# Reading the interface between a minibinder and an ArsC/Spx/MgsR family protein

The surface this binder covers is made of short helices and their adjoining loops, with aromatic, aliphatic and polar side chains lying close together. It belongs to an ArsC/Spx/MgsR family protein from Lactococcus garvieae.

The target sequence: MINIYYRKNTSSSKKALDWFQAHSIFVDKHKMDQIPWDELIRLLSLTENGMSDILKRTSKVNRQTKKKIDYLMELSFNEAIYYMKSHTEILQDPIIIENQKYLVGYNKDEIRQFIPKDRLTWAGDARAIWQE

The starting minibinder, 86 residues long: MKEEKEKSKEEIEELAKLLEKIMMSKPPAFGDLLAKIYVRIKEGELKSLEEIEEALDREENSVKNKERKEFIKSIKEIVKKFFEKN

Backbone model:
Amino acid sequence: MINIYYRKNTSSSKKALDWFQAHSIFVDKHKMDQIPWDELIRLLSLTENGMSDILKRTSKVNRQTKKKIDYLMELSFNEAIYYMKSHTEILQDPIIIENQKYLVGYNKDEIRQFIPKDRLTWAGDARAIWQE
Amino acid sequence: MKEEKEKSKEEIEELAKLLEKIMMSKPPAFGDLLAKIYVRIKEGELKSLEEIEEALDREENSVKNKERKEFIKSIKEIVKKFFEKN
Repeated sequence: MINIYYRKNTSSSKKALDWFQAHSIFVDKHKMDQIPWDELIRLLSLTENGMSDILKRTSKVNRQTKKKIDYLMELSFNEAIYYMKSHTEILQDPIIIENQKYLVGYNKDEIRQFIPKDRLTWAGDARAIWQE
Repeated sequence: MKEEKEKSKEEIEELAKLLEKIMMSKPPAFGDLLAKIYVRIKEGELKSLEEIEEALDREENSVKNKERKEFIKSIKEIVKKFFEKN
């Protein structure tokens, strides 16, 4: 089951949702603030660099958001998890998770990892769905 | 057998509780490292001292930051001592 945690009214979340619909791939949709505590920990365990891989780049956010990210890094791990759930604007969106696969933010090449393997064994059909 | 899954399972669950406490109390930069091992233990992927030590060795080798490497080394010691005590 693919779970997608999205933010309403963002280009990246819309692109990801539209991509799954265009490829007839079923996803379980959730708002970003509905991401479970244990799902966040599991996501972090899959990342190469931990929280820095799921937080927004401080160079690309407004001053308030940067302050929240800086504040988060002063907390304990437990406090930081709860802070992320309460301030999801500091996270990249969407967050997409399926078993050991994840994608944070929209990427037209990496989102292809969620294509079911049974579709990829049918070469003609697989080629027809590779589009932006 | 010395490595009966039932006995090892109970010890692994106790270890997971210990690692969770450590993980939750640390700053994010260290909690993130421990989460990689903790989740694999909780999900039943890592089932023995040997598998856990191997996973920690791999994580230590992949990390460049000195303080993060030392943290992983400290976790390896905690895990080793945990199993020595039973």

All structures and binding changes here are computed, and none is measured. Each variant is made from the baseline, the best design so far, and compared with it. Replacements are always in the binder, and residues of the target are marked as such.

## Helix 2 and the approach from helix 1

Q: What is the predicted binding consequence of A35K, K36T and E43M?

A: Decline, and a large one. All three lie in helix 2. A35 only grazes the target, whereas lysine reaches the backbone of target L44 and T47. Meanwhile T36 bonds to the backbone of target S45 instead of T47, M43 gives up the salt bridge to target R42, and binder V39 loses target I41 and R42. The new contacts apparently cannot repay these losses.

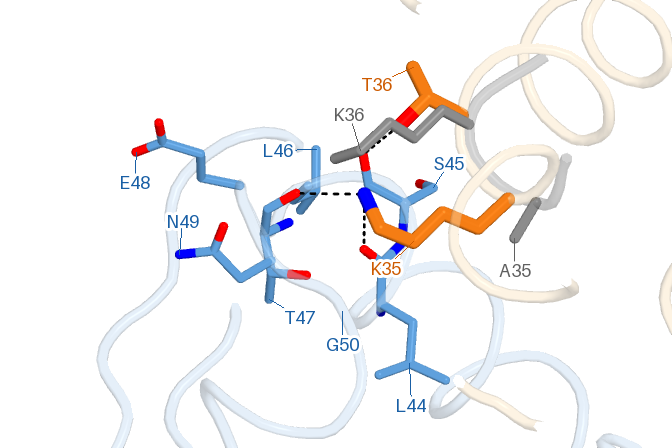
A35K and K36T beside target L44, S45 and T47, with old side chains gray, new ones orange and target residues blue. Each close-up shows one of several predicted models, with close polar atoms joined by dashes; the text follows the consensus of the predictions, so the two can differ.

Q: How would you characterise the impact of M24E, P28K and G31Y on the bound state?

A: It is predicted to be strongly destabilised. In the baseline, M24 in helix 1 rests against target W37, F77 and N78. In helix 2, P28 meets target M51 and M73, and G31 brushes target F77. Charges may suit these largely nonpolar sites poorly, and tyrosine may not fit, but the variant cannot be placed reliably enough to tell.

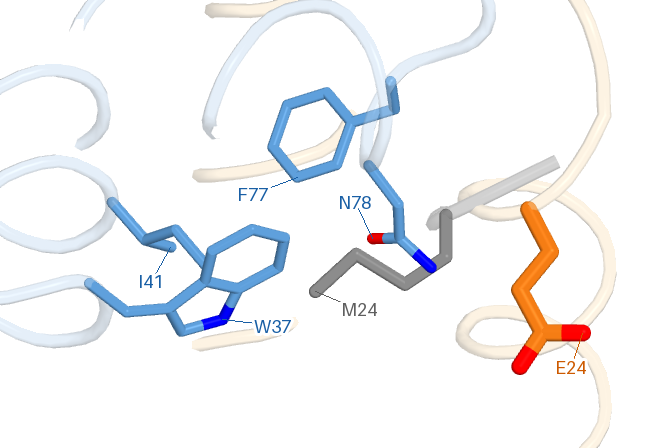
M24E with target W37, I41, F77 and N78.

Q: Are P28D, V39L and E43D expected to increase affinity for the target?

A: No; a large decrease is expected. These helix 2 positions normally meet the target's methionines, its I41, R42 and S45 patch, and its R42 charge, respectively. No dependable arrangement emerges for the variant. Aspartate beside methionines is a plausible liability, though the larger leucine and the shorter acid at 43 could contribute.

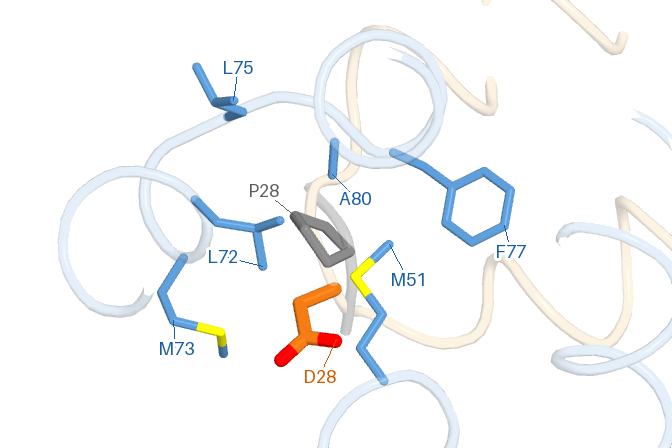
P28D near target M51, M73 and L75.

## The loop between the helices and its flanks

Q: Consider E20Y, S25P and K26Q. Do they raise, lower or preserve binding?

A: They raise predicted binding, and this variant becomes the baseline. E20 in helix 1 has no lasting partner, while tyrosine hydrogen-bonds to target W37. In the loop, P25 lightly meets target S76 and N78, and Q26 keeps the backbone hydrogen bond to target F77. Binder E43 adds packing against target R42, although M24 loses target W37 and P28 loses target M73. The new bond or a stiffer loop may help, but their effects cannot be separated.

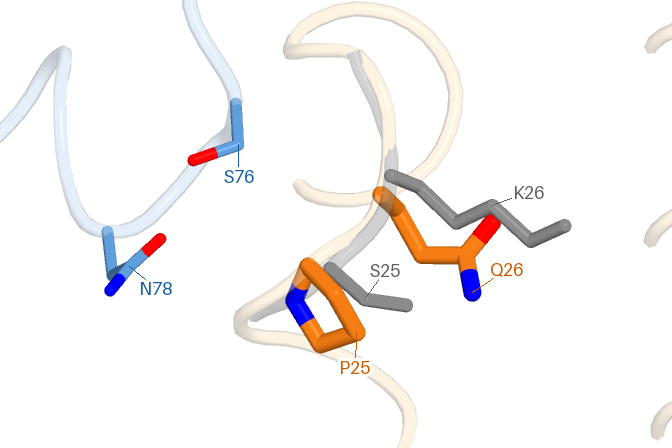
K26Q and S25P beside target S76 and N78.

Q: Is it true that M23F, D32T and K36E would leave binding unaffected?

A: No, predicted binding drops sharply. F23 in helix 1 lies against target F77, as methionine does. In helix 2, T32 loses aspartate's hydrogen bond to the backbone of target M51 and only skims its neighbours. E36 still touches target S45 but loses lysine's bonds to the backbone of target S45 and T47. Glutamate cannot donate a hydrogen bond to a carbonyl, which may explain part of the cost.

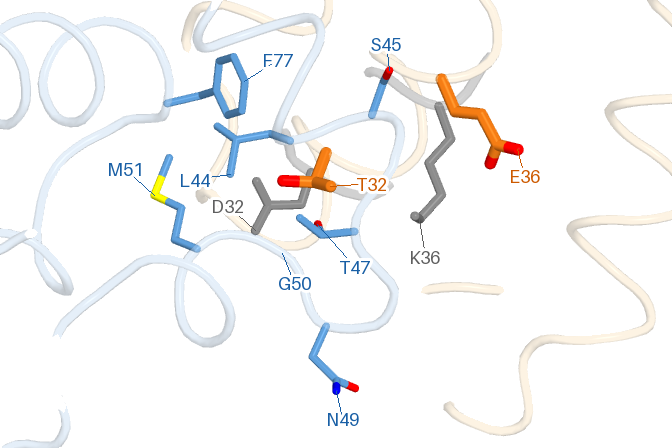
D32T and K36E with target S45, T47, G50 and M51.

Q: Would Y20L, Q26R and Y38F disrupt binding?

A: Yes, modelled binding is severely disrupted. L20 touches target W37 without hydrogen-bonding to it, and F38 in helix 2 loses tyrosine's contact with target I41. R26 retains the loop's backbone bond. Both tyrosine replacements remove a hydroxyl, which may matter, but neither is tested alone.

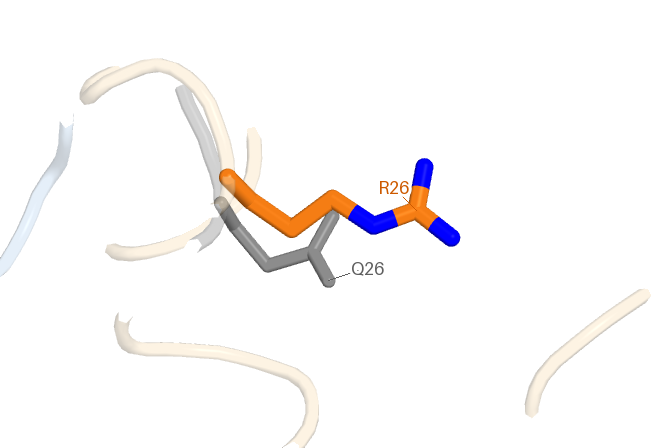
Q26R, with no target residue near enough to draw.

## The start of helix 2 and the helices behind it

Q: What verdict describes the predicted effect of D32V, L56A and K81E on binding?

A: Improvement, and all three are carried into the new baseline. V32 trades the hydrogen bond to target M51 for packing against target L44 and F77, while still meeting target G50. Binder V39 loses target I41. Positions 56 and 81, in helices 3 and 4, have no steady target contact, so valine is the likeliest contributor, though it is not isolated. Threonine has a similar shape but barely engaged this patch, suggesting a preference for a fully nonpolar side chain.

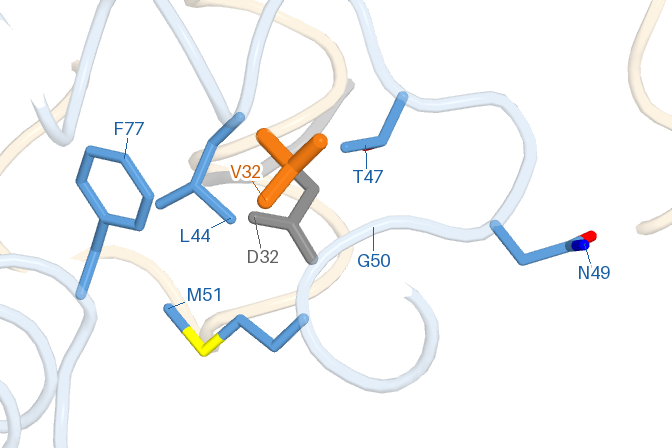
D32V among target L44, G50, M51 and F77.

Q: What impact do A29S, E51Q and K66E have on the bound state?

A: It is essentially unaltered in the prediction, and the baseline stays. These positions, in helices 2, 3 and 4, make no persistent target contact before or after. That is probably why even a charge reversal passes quietly.

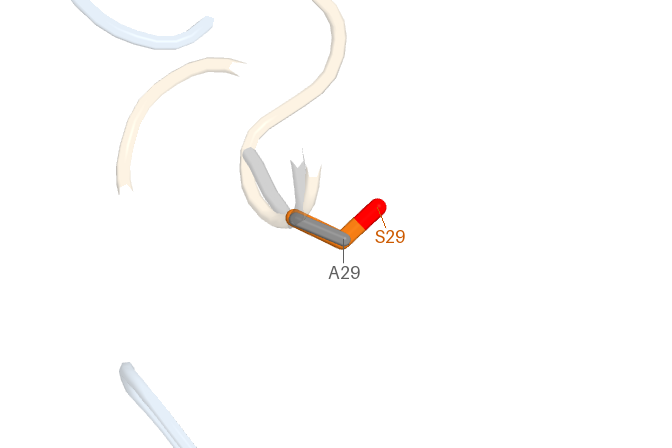
A29S, with no target residue within drawing distance.

## Along the binding face of helix 2

Q: Should we expect Y20E, K36I and K42R to increase affinity?

A: No; a decrease is expected. E20 touches target W37 but lacks tyrosine's hydrogen bond. I36 stays against target S45, yet its hydrocarbon side chain cannot bond to the target backbone. R42 in binder helix 2 only grazes target D38 and R42. Binder M23 and Y38 gain packing against target I41, apparently too little to compensate.

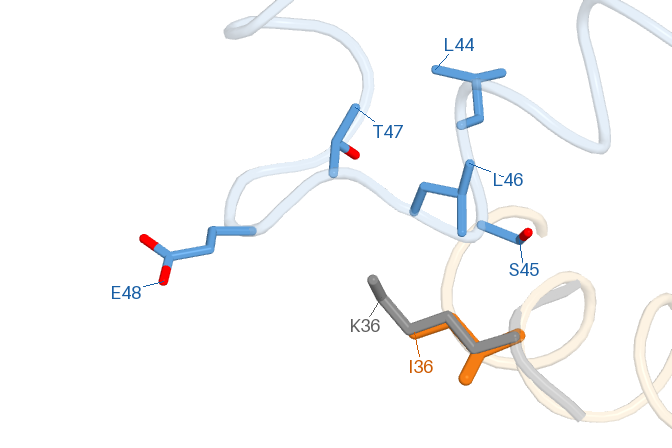
K36I beside target S45, L46 and T47.

Q: Take A35V, V39A and K42Q. Is binding raised, lowered or preserved?

A: Greatly lowered, by prediction. V35 adds target L44 and F77 to alanine's contact with target S45, but binder V32 loses target L44. A39 gives up target R42 and scarcely reaches S45, while Q42 has no steady partner. Binder E43 gains a hydrogen bond to target Q100 but loses packing against target R42. Adding bulk at one turn and removing it at the next may seat the helix less well.

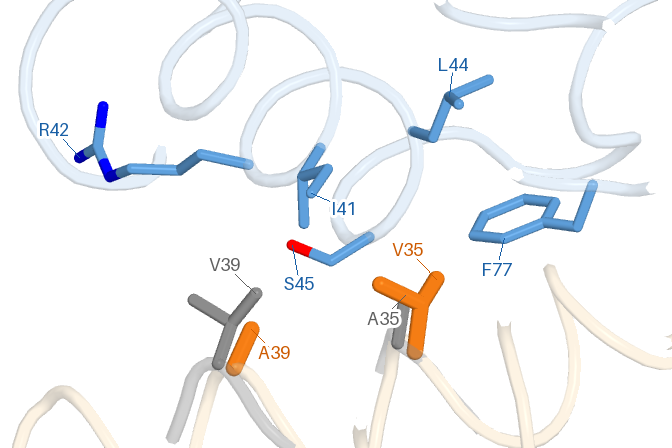
A35V and V39A with target R42, L44, S45 and F77.

Q: Is it true that Q26R, P28Y and E43Q would make no difference to binding?

A: No, binding is predicted to drop. R26 preserves the backbone bond to target F77. Y28 packs against target M51 and M73 and adds a backbone bond to target L75, but binder V32 loses target L44 and G50. Neutral Q43 cannot form the salt bridge with target R42. The ring seems to be accommodated locally, with losses further along the helix.

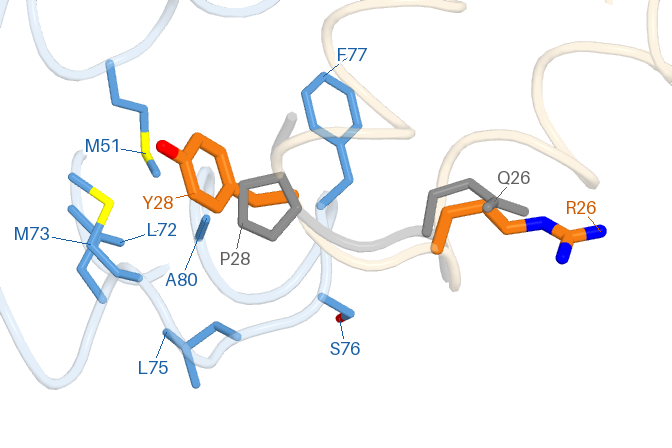
P28Y and Q26R near target M51, M73, L75 and F77.

Q: Would Q26K, P28D and A35Q disrupt binding?

A: Yes, severe disruption is predicted, and the binder's placement becomes uncertain. Lysine at 26 was compatible with the starting interface, so suspicion falls on the others. Aspartate replaces a proline nestled against target M51, L75 and S76, and glutamine needs more room than alanine beside target S45.

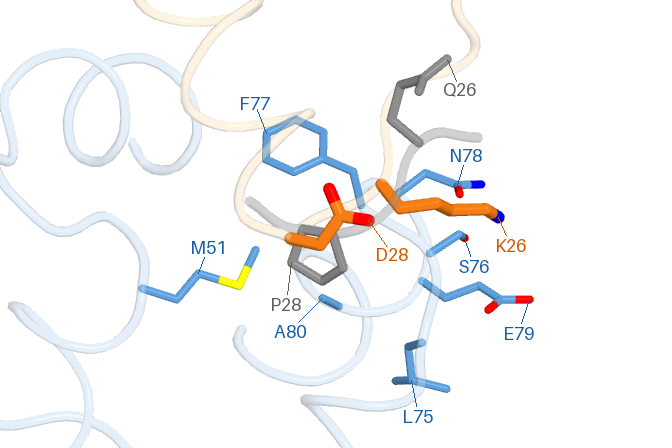
P28D and Q26K laid onto the earlier design's pose, with target M51, L75, S76 and F77.

Q: What is predicted for binding with P27D, K36M and E43Q?

A: Decline, by a wide margin. D27 loses the loop proline's light touch on target F77. M36 keeps the packing against target S45 without the backbone hydrogen bonds, and Q43 loses the salt bridge to target R42. Methionine and glutamine roughly preserve the sizes of lysine and glutamate, suggesting that shape alone is insufficient at one or both sites.

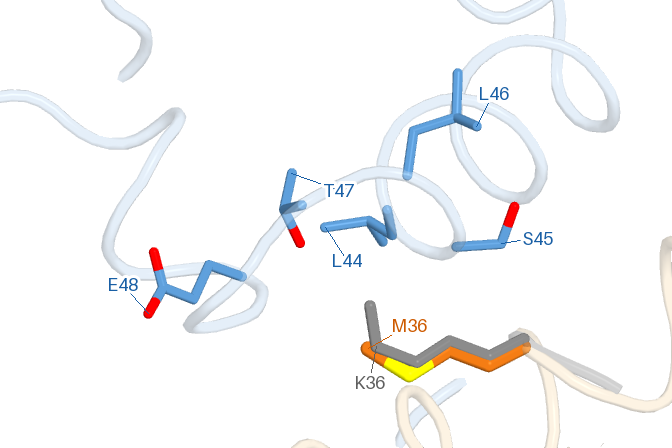
K36M alongside target S45, L46 and T47.

Q: How would you describe the bound state after P28K, A35W and K36F?

A: Strongly destabilised, according to the prediction. There is no trustworthy arrangement to inspect, so we reason from the baseline. Lysine brings charge beside target M51, tryptophan demands space where alanine meets target S45, and phenylalanine cannot supply lysine's hydrogen bonds. Any of these could contribute.

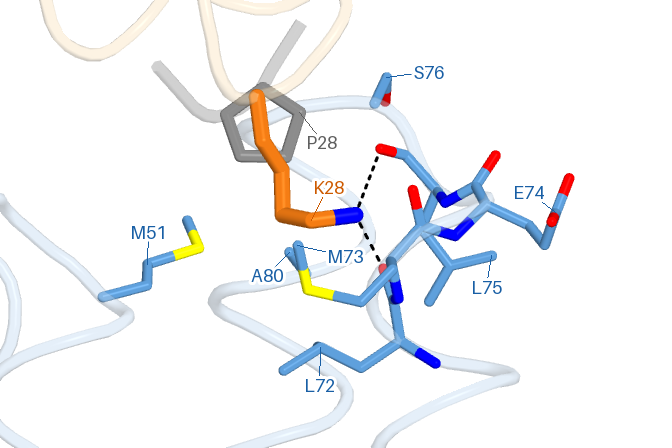
P28K near target M51, L75 and S76.

## From the outer scaffold to the loop and its neighbouring helices

Q: Are S8T, E54N and E59L expected to increase affinity?

A: No; little or no change is expected, and the baseline is kept. Position 8 lies in an early loop, and 54 and 59 in helix 3. Neither the old nor the new side chains steadily touch the target, which plausibly explains the tolerance.

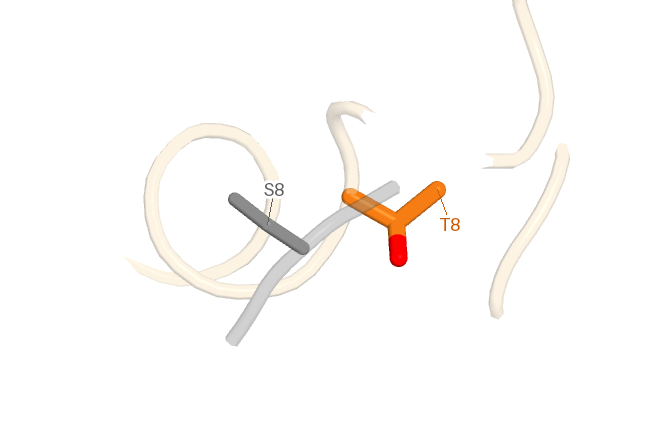
S8T, with no target residue close enough to show.

Q: Consider P25S, Q26L and A35K. Do they raise, lower or preserve binding?

A: They lower predicted binding greatly, leaving no reliable placement. Serine may loosen the loop beside target S76 and N78. Position 26 bonds to target F77 through its backbone, which leucine could in principle also do. Lysine at 35 again accompanies a large loss, consistent with limited room beside target S45.

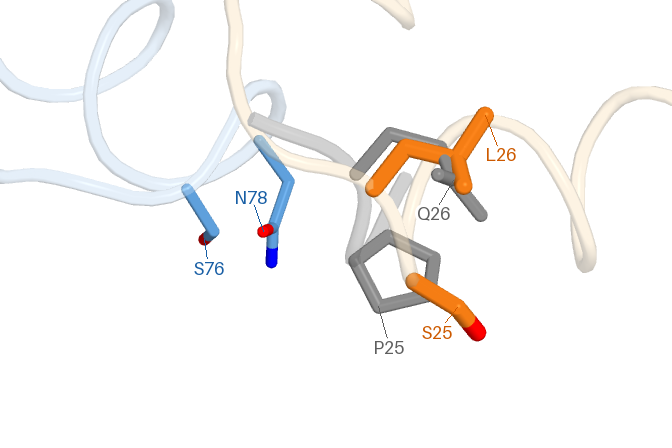
P25S and Q26L laid onto the earlier design's pose, beside target S76 and N78.

Q: Is it true that binding would be unaffected by Y20D, M24E and V39A?

A: No, computed binding falls steeply. D20 loses target W37. E24 keeps its packing and backbone bond with target N78 but loses both with target F77, whose ring presumably suits methionine better than a carboxylate. A39 again barely reaches target S45, although binder Y38 gains contact with target I41.

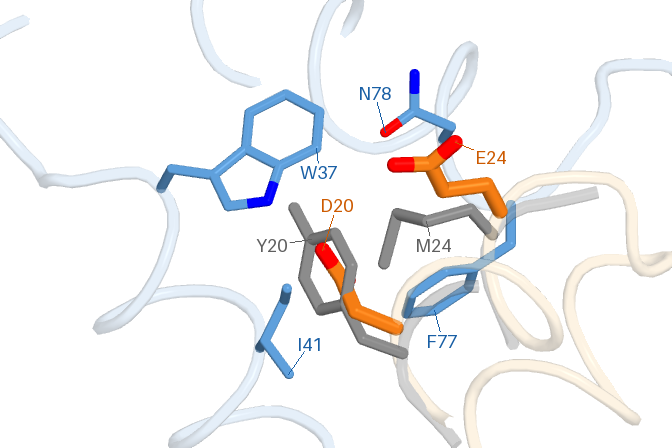
M24E and Y20D with target W37, I41, F77 and N78.

Q: Would Y20L, P25I and K36P disrupt binding?

A: Yes, the predicted disruption is large. L20 and P36 still touch target W37 and S45, respectively, but their hydrogen bonds disappear, and I25 merely brushes target S76. Binder M23 and Y38 gain target I41, while P28 loses target L75 and E43 loses packing against target R42. Proline in the middle of helix 2 may also distort it.

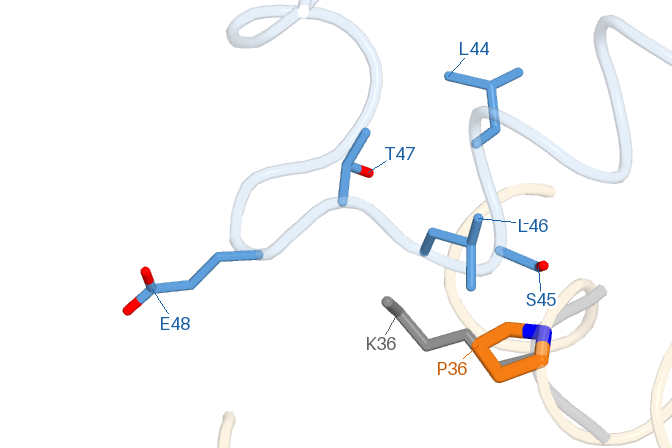
K36P next to target S45, L46 and T47.

Q: Which word sums up the predicted binding consequence of P25N, P28A and K36T?

A: Decline. N25 has no steady target contact. A28 keeps target M51 and gains a backbone bond to target L75, but lacks proline's broader packing. T36 touches target S45 without lysine's hydrogen bonds. Binder M24 gains target I41 while V32 loses target G50. The smaller side chains at 28 and 36 seem to do only part of their predecessors' work.

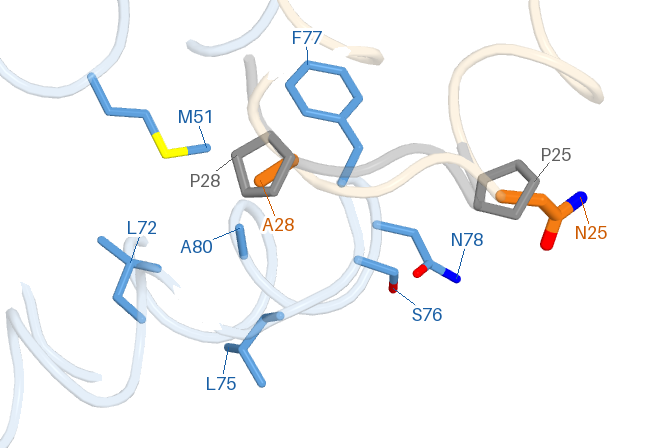
P28A and P25N with target M51, L75, S76 and N78.

## The whole interface

The best design overall carries E20Y, S25P, K26Q, D32V, L56A and K81E. It is predicted to bind better than the start, and its interface is modelled with confidence.

Its sequence: MKEEKEKSKEEIEELAKLLYKIMMPQPPAFGVLLAKIYVRIKEGELKSLEEIEEAADREENSVKNKERKEFIKSIKEIVKEFFEKN

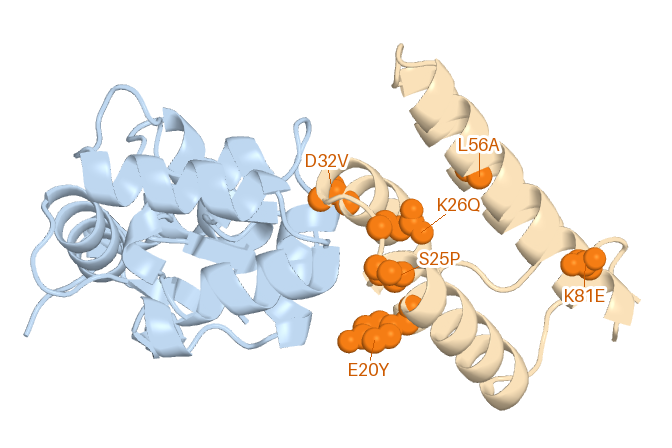
The whole final complex, with the target pale blue, the binder pale orange and side chains that differ from the start as orange spheres.

Every variant combines replacements, so preferences at single positions remain inferences. Around target F77, the predictions favor nonpolar packing from binder M23, M24 and V32, with P28 against target M51, L75 and S76. Backbone hydrogen bonds from binder positions 24 and 26 secure the same region, with proline between them in the best design. Nearby, they favor tyrosine at 20, hydrogen-bonded to target W37.

Further along helix 2, the predictions favor a small alanine at 35, lysine at 36 to bond with the backbone of target S45 and T47, valine at 39 against target R42 and S45, and glutamate at 43 to pair with target R42.

They disfavor charge at binder positions 24 and 28, added bulk at 35, shrinking 39 to alanine, and removing the hydrogen-bonding or charged groups at 20, 36 and 43. Positions away from the target appear much freer to vary.